# Shaping a nanobody against ribosome hibernation promoting factor

A phenylalanine stands out from a strand of ribosome hibernation promoting factor, our target from Betaproteobacteria, and the starting nanobody gathers aromatic and leucine side chains around its ring. The structures and binding effects described here may be plausible, but all are computed and none is measured.

Target: MKIIIHGHHLEVTAAIKAHLNDKLELIKKHFHEIIQINVSLLVDKTQEKEHRQTAELSIHILGKDLFSQAHHQDLYLAIDAAVQKLDKQILKLKERTKNHHLPLHPKHKLDNFAGLNL

Starting nanobody: DVQLVESGGGLVQAGGSLRLSCAASGFTISKYYMYWGRQAPGKGREWVSGILSVTGEPYYADSVKGRFTISRDNAKNTLYLQMNNLKPEDTALYYCARLSDGDDDEDYWGQGTQVTVSS

Modelled complex:
Amino acid sequence: MKIIIHGHHLEVTAAIKAHLNDKLELIKKHFHEIIQINVSLLVDKTQEKEHRQTAELSIHILGKDLFSQAHHQDLYLAIDAAVQKLDKQILKLKERTKNHHLPLHPKHKLDNFAGLNL
Amino acid sequence: DVQLVESGGGLVQAGGSLRLSCAASGFTISKYYMYWGRQAPGKGREWVSGILSVTGEPYYADSVKGRFTISRDNAKNTLYLQMNNLKPEDTALYYCARLSDGDDDEDYWGQGTQVTVSS
């Protein structure tokens, strides 16, 4: 699994990288065939304190793009919340693919998984 | 108060174009993942296109790739969807939305704007 991390207005330290790797290993446990996860981290001091830190994740799996985000005053907590949300989306997508006997018409895919828990 | 107000829908012939707008208030759109979805009569909601908050990178459903372009004007706090080469199967209620943060279960979305494509 390849993890691509971009920092915007912050230095991506070894501690941040280690935290991301630990949290994203939990996602790998739920779906082993993940090739790449993109992570964008942002500090925006123009926001209220509780929303100054942003973690935004994206992943391509099973022909779908999945996205999560979280804002927090603590970057590590923003990461945790965004990873947890992405994990929930992967579990929902995995559960739907396990139910392959559901009556699906050839022209009507499971559109509510088109990248997001919309 | 978070509000999303869509506009720009209408009746158009196949092959035509429309530009949808989504005016946002109560938050800054550049700080959130924003997206367009649509719902055809008698069908579930379908994600159409999204734009990453931090990078501004656009993403598209396969069914609209090459025909639709998502963009945002951060100064006007407005999200756009340029729809070209419209087909009857694009007929739907189009809504813009803000992805919920990690703790929240529900996205914010507007009332939608109707797009009807006649053959």

Numbering is sequential along each chain, not by antibody convention. Mutated residues always belong to the binder, whose binding loops are CDR1, CDR2 and CDR3.

## Ser53 to His, Leu99 to Asn

Q: Ser53 in CDR2 hydrogen-bonds to target Glu56, while Leu99 in CDR3 lies against target Phe67, Ser68 and Gln69. What do histidine and asparagine do here?

A: Predicted affinity falls sharply, and no reliable pose emerges. Histidine may crowd the serine's site, while asparagine offers less nonpolar surface.

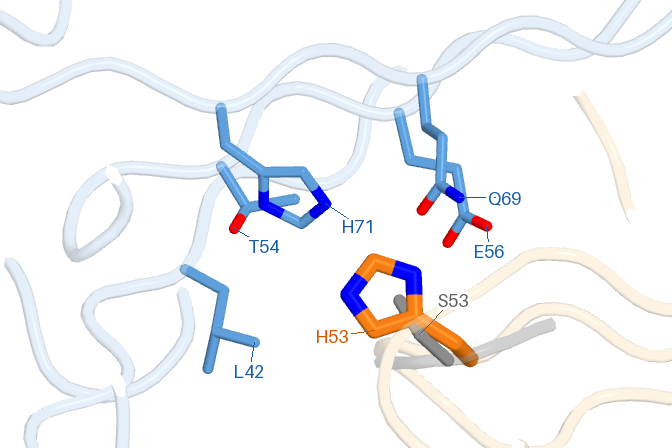
Ser53 to His near target Glu56 and Gln69, with the old side chain gray, the new one orange and target residues blue. In every panel, a dashed line is a polar contact in that particular model; the description keeps to bonds found in a majority of the models.

## Ser100 to Thr, Asp101 to Phe

Q: In CDR3, Ser100 hydrogen-bonds to target Lys85 and Asp101 to target His71. How do bulkier replacements fare?

A: The design comes out far behind in the prediction, its placement uncertain. Phenylalanine cannot make aspartate's side-chain hydrogen bonds, which may contribute.

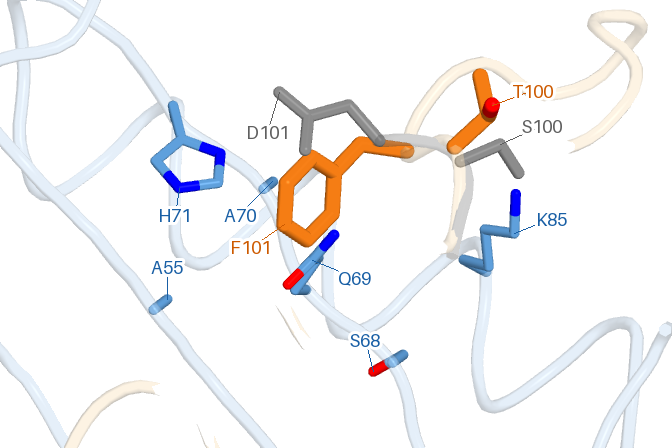
Ser100 to Thr and Asp101 to Phe, overlaid on the earlier pose near target His71 and Lys85.

## Ser53 to Asn, Leu99 to Gly

Q: What if an amide replaces the hydroxyl facing target Glu56, and glycine replaces the leucine against target Phe67?

A: The modelled interaction gets much weaker, without a dependable pose. Glycine removes a packing side chain and may loosen CDR3, though either mutation could be responsible.

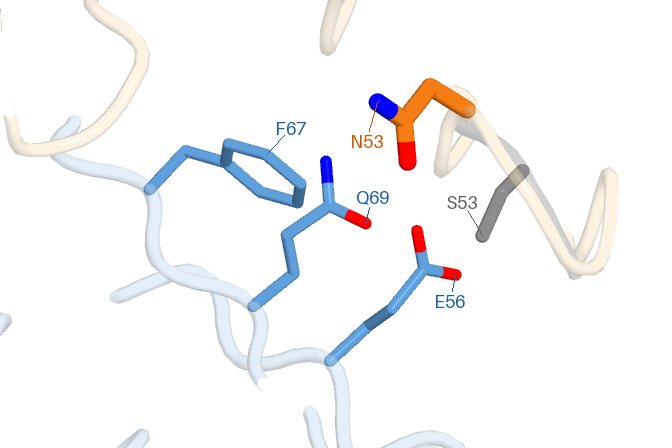
Ser53 to Asn near target Glu56, Phe67 and Gln69.

## Tyr33 to Phe, Val54 to Ile

Q: Tyr33 in CDR1 rests on target Phe67, and Val54 in CDR2 touches target His8, Ser40, Leu42 and Glu56. What follows when the first loses its hydroxyl and the second gains a carbon?

A: Predicted affinity rises, and both mutations enter the working design. Phe33 keeps tyrosine's contacts, while Ile54 trades packing against target Glu56 for Leu41 and Thr54. Fuller coverage of these strands is a likely reason, but neither mutation is tested alone.

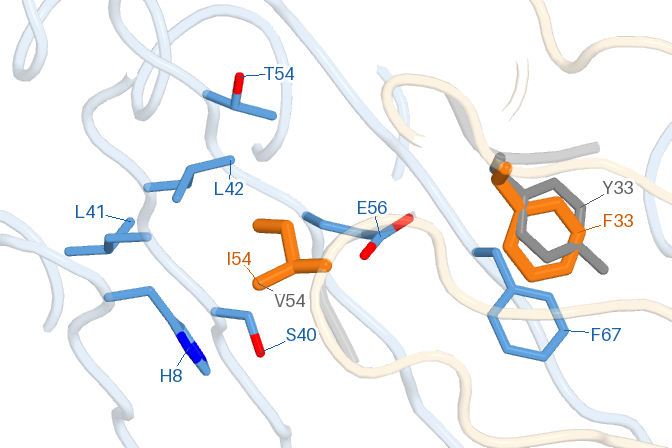
Tyr33 to Phe and Val54 to Ile near target Leu41, Leu42, Thr54 and Phe67.

## Phe33 to Asn, Ser53 to Ala

Q: Phe33 meets target Phe67, and Ser53 now hydrogen-bonds to target Glu56 and Gln69. How do smaller residues compare?

A: Predicted affinity is far lower, and the binder has no clear placement. Losing the ring, the hydroxyl or both probably explains it.

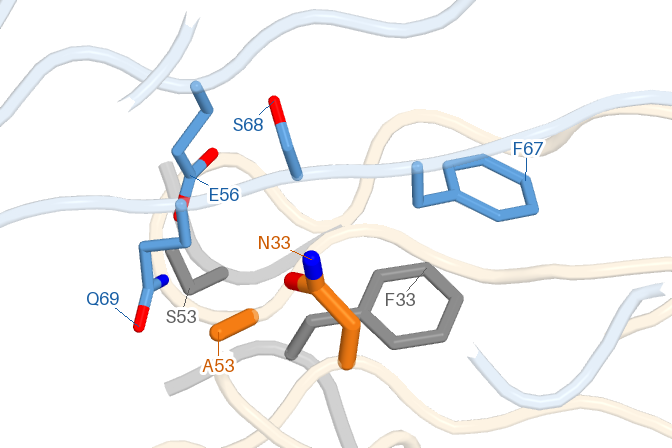
Phe33 to Asn and Ser53 to Ala near target Glu56, Phe67 and Gln69.

## Asp101 to Ser, Asp105 to Glu

Q: Asp101 touches target Ala70 and hydrogen-bonds to His71, whereas Asp105, also in CDR3, has no lasting partner. What do serine and glutamate change?

A: The pair is predicted to improve binding and is carried forward. Ser101 still bonds to target His71 but leaves Ala70, and Glu105 stays unengaged. A neutral hydroxyl seems sufficient at 101, though the contacts do not explain the gain.

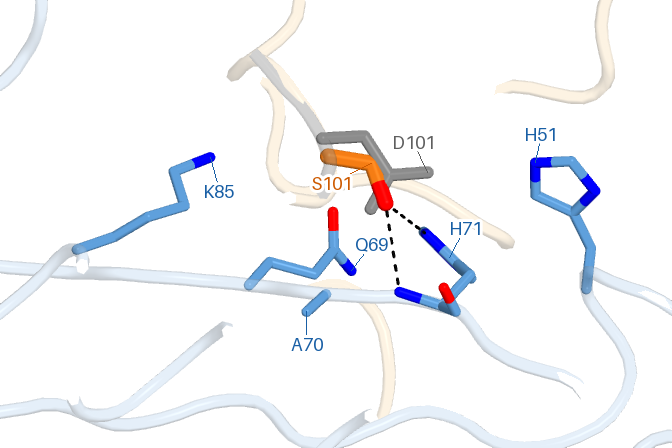
Asp101 to Ser near target Ala70 and His71.

## Ser53 to Asp, Glu105 to Arg

Q: Suppose the serine bonded to target Glu56 and Gln69 turns negative, and the unengaged Glu105 turns positive. What happens?

A: Predicted affinity falls steeply, leaving no trustworthy pose. Repulsion between Asp53 and target Glu56 is plausible, although neutral replacements also appear in losing designs and Arg105 may contribute.

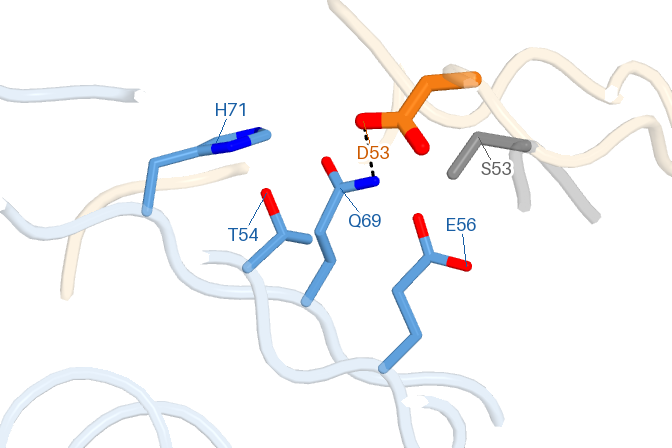
Ser53 to Asp near target Glu56 and Gln69.

## Leu52 to Ala, Ser100 to Gly

Q: Leu52 in CDR2 leans on target Glu56 and Phe67, and Ser100 bonds to target Lys85. What does trimming both do?

A: Predicted affinity is about level, so the working design stays. Ala52 only grazes target Glu56, and Gly100 reaches target Lys85 through its backbone. The pose shifts, and new contacts from binder Tyr32 and Leu99 to target Gln69 may offset losses elsewhere.

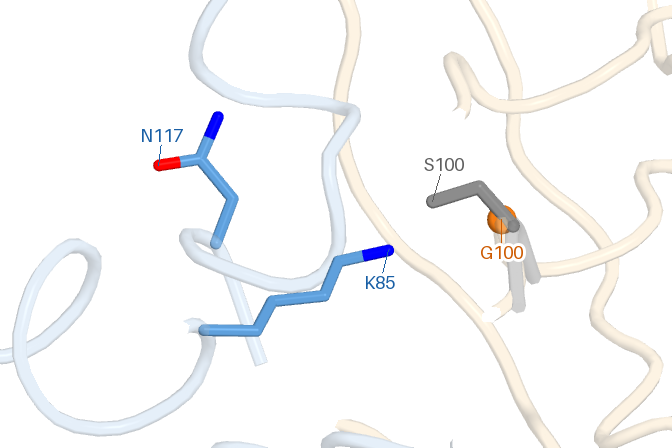
Ser100 to Gly near target Lys85 and Asn117.

## Leu99 to Tyr, Glu106 to Met

Q: Leu99 sits against target Phe67 and Ser68, while Glu106 in CDR3 lacks a steady partner. How do tyrosine and methionine fare?

A: They come out far behind in the prediction. Tyr99 leaves target Phe67, touches Gln69 and Leu116, and hydrogen-bonds to Gln89; Met106 remains unengaged. The larger ring may drive the accompanying pose shift, in which binder Ser100 loses target Lys85.

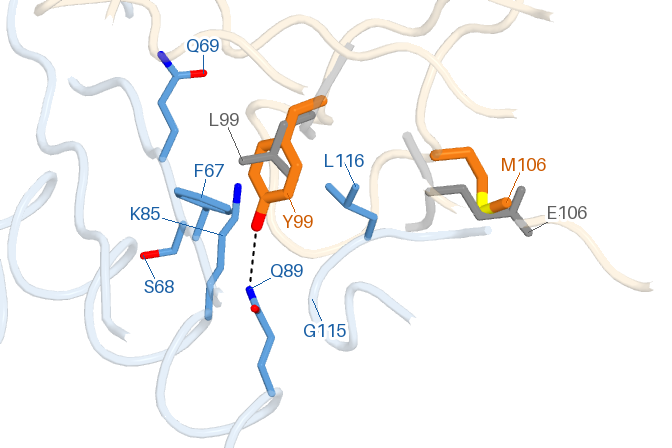
Leu99 to Tyr and Glu106 to Met with target Phe67, Gln89 and Leu116.

## Lys31 to Arg, Phe33 to Asp

Q: Lys31 in CDR1 forms a salt bridge with target Asp44, and Phe33 touches target Phe67 and Leu116. What do arginine and aspartate bring?

A: The modelled interaction gets far weaker, and its geometry is unresolved. Arginine preserves the charge, so an acid beside the target's nonpolar residues is the likelier problem.

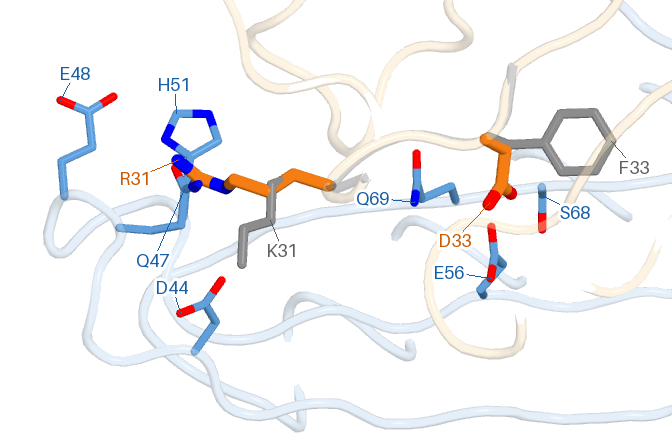
Lys31 to Arg and Phe33 to Asp, overlaid on the earlier pose near target Asp44 and Gln69.

## Tyr35 to Gln, Ser100 to Thr

Q: Tyr35 in CDR1 contacts target Leu116, and Ser100 bonds to target Lys85. What if the ring becomes an amide and the serine gains a methyl?

A: This is predicted to impair binding severely. Gln35 merely brushes target Phe113 and Gly115, Thr100 hardly reaches target Lys85, and binder Phe33 loses its backbone bond to target Gln69. Lost ring packing and awkward branching could both matter.

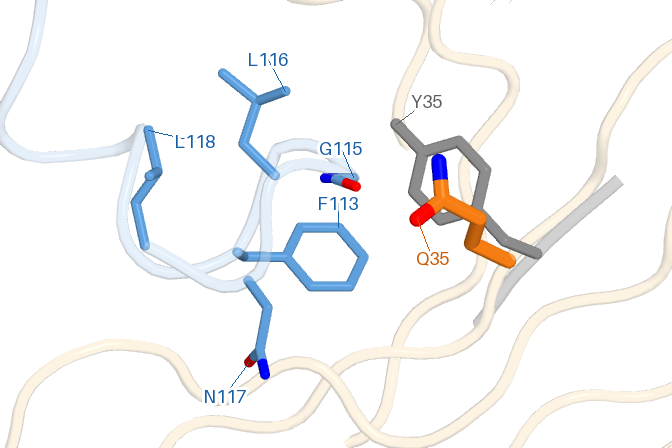
Tyr35 to Gln near target Phe113, Gly115 and Leu116.

## Phe33 to Asn, Ser53 to Arg

Q: Asparagine replaces the ring on target Phe67, and arginine replaces the serine bonded to target Glu56. What results?

A: Predicted affinity is much lower, with no credible pose. Despite its complementary charge, arginine may be too long, but the missing ring confounds that reading.

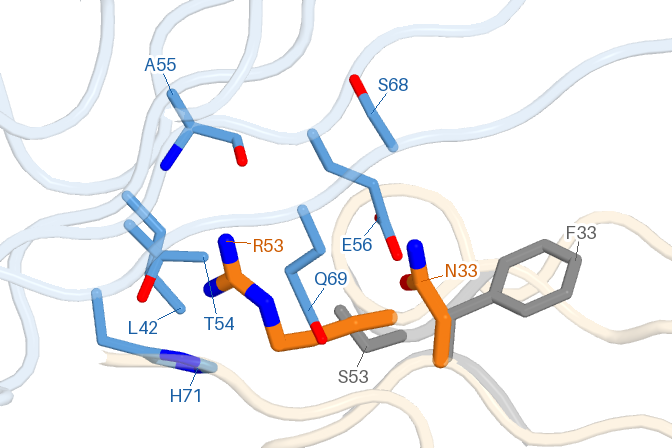
Phe33 to Asn and Ser53 to Arg, overlaid on the earlier pose near target Glu56 and Gln69.

## Lys31 to Gln, Ser100 to Gly

Q: Lys31 pairs with target Asp44 and touches Gln47, while Ser100 bonds to target Lys85. What follows without that charge and hydroxyl?

A: The design comes out ahead in the prediction and becomes the working design. Gln31 exchanges the salt bridge for a hydrogen bond to target Gln47, and Gly100 holds target Lys85 by its backbone. Binder Tyr32, Gly102 and Asp103 gain contacts with target His51, Gln69 and Gln84, respectively. The loops may settle better together, since Gly100 brings no net gain when paired with Ala52.

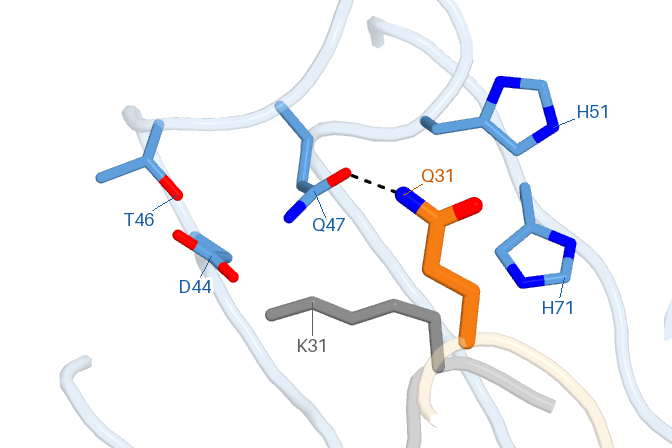
Lys31 to Gln near target Asp44, Gln47 and His51.

## Leu99 to Trp, Asp107 to Glu

Q: Leu99 touches target Phe67 and Ser68, and Asp107 in CDR3 now forms a salt bridge with target Lys85. What does enlarging both do?

A: Predicted affinity falls a long way, and the pose is uncertain. Tryptophan may overfill the site, or the longer acid may misalign the bridge.

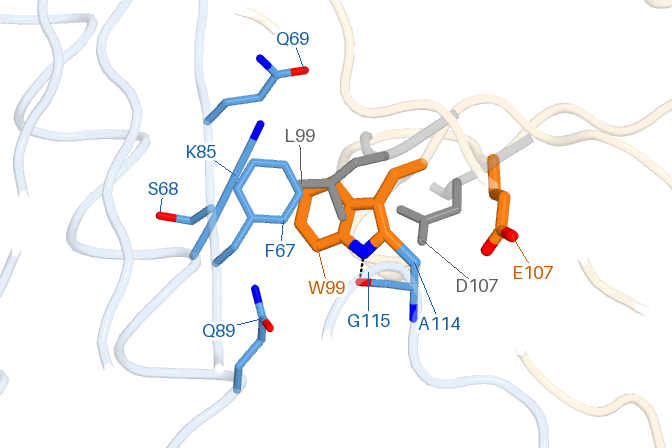
Leu99 to Trp and Asp107 to Glu near target Phe67, Ser68 and Lys85.

## Phe33 to Asn, Asp107 to Thr

Q: How do neutral polar residues compare with the ring on target Phe67 and the acid paired with target Lys85?

A: They are predicted to impair binding greatly, and no convincing complex forms. Removing aromatic packing, charge pairing or both is the probable cause.

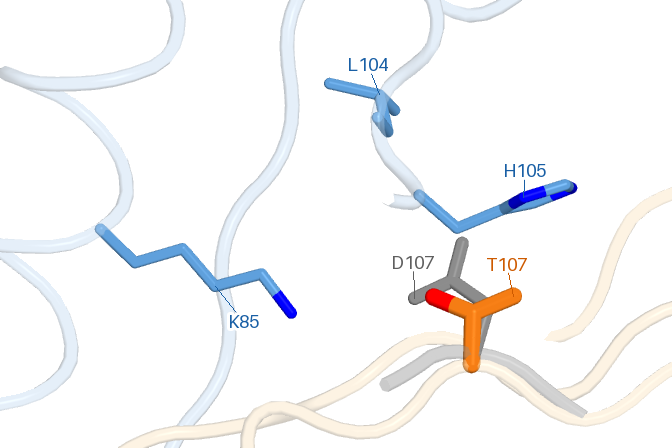
Asp107 to Thr, overlaid on the earlier pose near target Lys85.

## Tyr35 to Asn, Leu52 to Phe

Q: Tyr35 now rests on target Phe113, and Leu52 on target Glu56 and Phe67. What if one position loses a ring and the other gains one?

A: The modelled interaction gets weaker. In a different pose, Asn35 scarcely meets target His60, while Phe52 adds target Asn38, Ser40, Leu57 and Ser58. This broader packing apparently fails to make up for the lost tyrosine or the rearrangement.

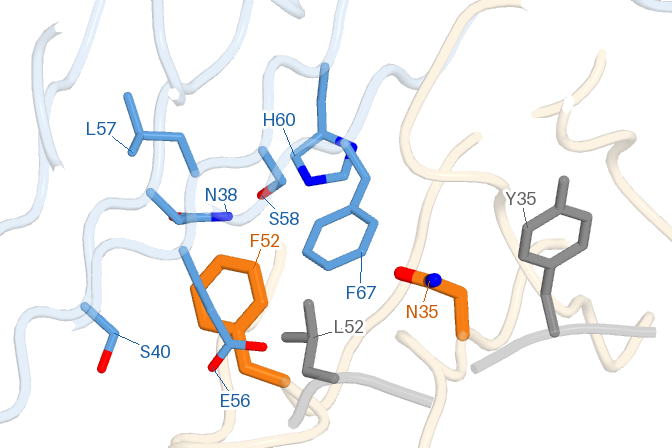
Tyr35 to Asn and Leu52 to Phe near target Ser58, His60 and Phe67.

## The final design

The best design combines Gln31, Phe33, Ile54, Gly100, Ser101 and Glu105. Its predicted affinity is far higher than the starting nanobody's, and its interface is modelled with confidence.

Final sequence: DVQLVESGGGLVQAGGSLRLSCAASGFTISQYFMYWGRQAPGKGREWVSGILSITGEPYYADSVKGRFTISRDNAKNTLYLQMNNLKPEDTALYYCARLGSGDDEEDYWGQGTQVTVSS

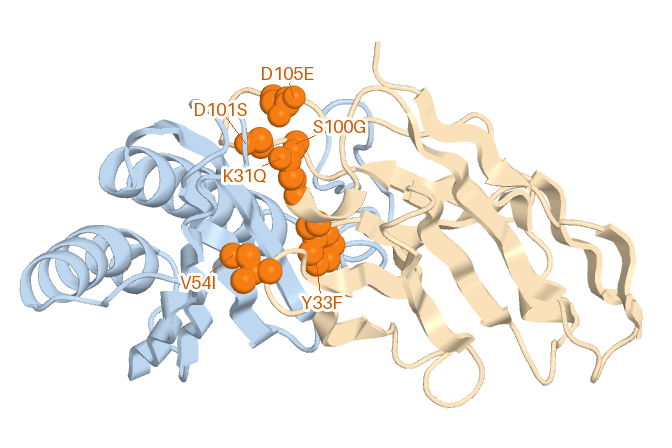
The whole final complex, with the target pale blue, the binder pale orange and the mutated side chains as orange spheres.

## What this target wants

Because the mutations come in pairs, preferences at single positions remain inferences. The predictions favor nonpolar packing around target Phe67, supplied by binder Phe33, Trp47, Leu52, Tyr59 and Leu99. Binder Ile54 covers the strands around target Leu42, and binder Tyr35 offers a ring to target Phe113.

For polar contacts, they favor small binder residues: Ser53 at target Glu56, Ser101 at target His71, and glycine or serine at 100 beside target Lys85. Binder Gln31 suits target Gln47, while binder Asp103 and Asp107 pair with target Lys88 and Lys85. Backbone hydrogen bonds to target Gln69 tie in CDR1 and CDR3.

The predictions disfavor designs that replace binder Ser53 or Leu99, swap the rings at 33 or 35 for smaller polar groups, put threonine at 100, or alter Asp107.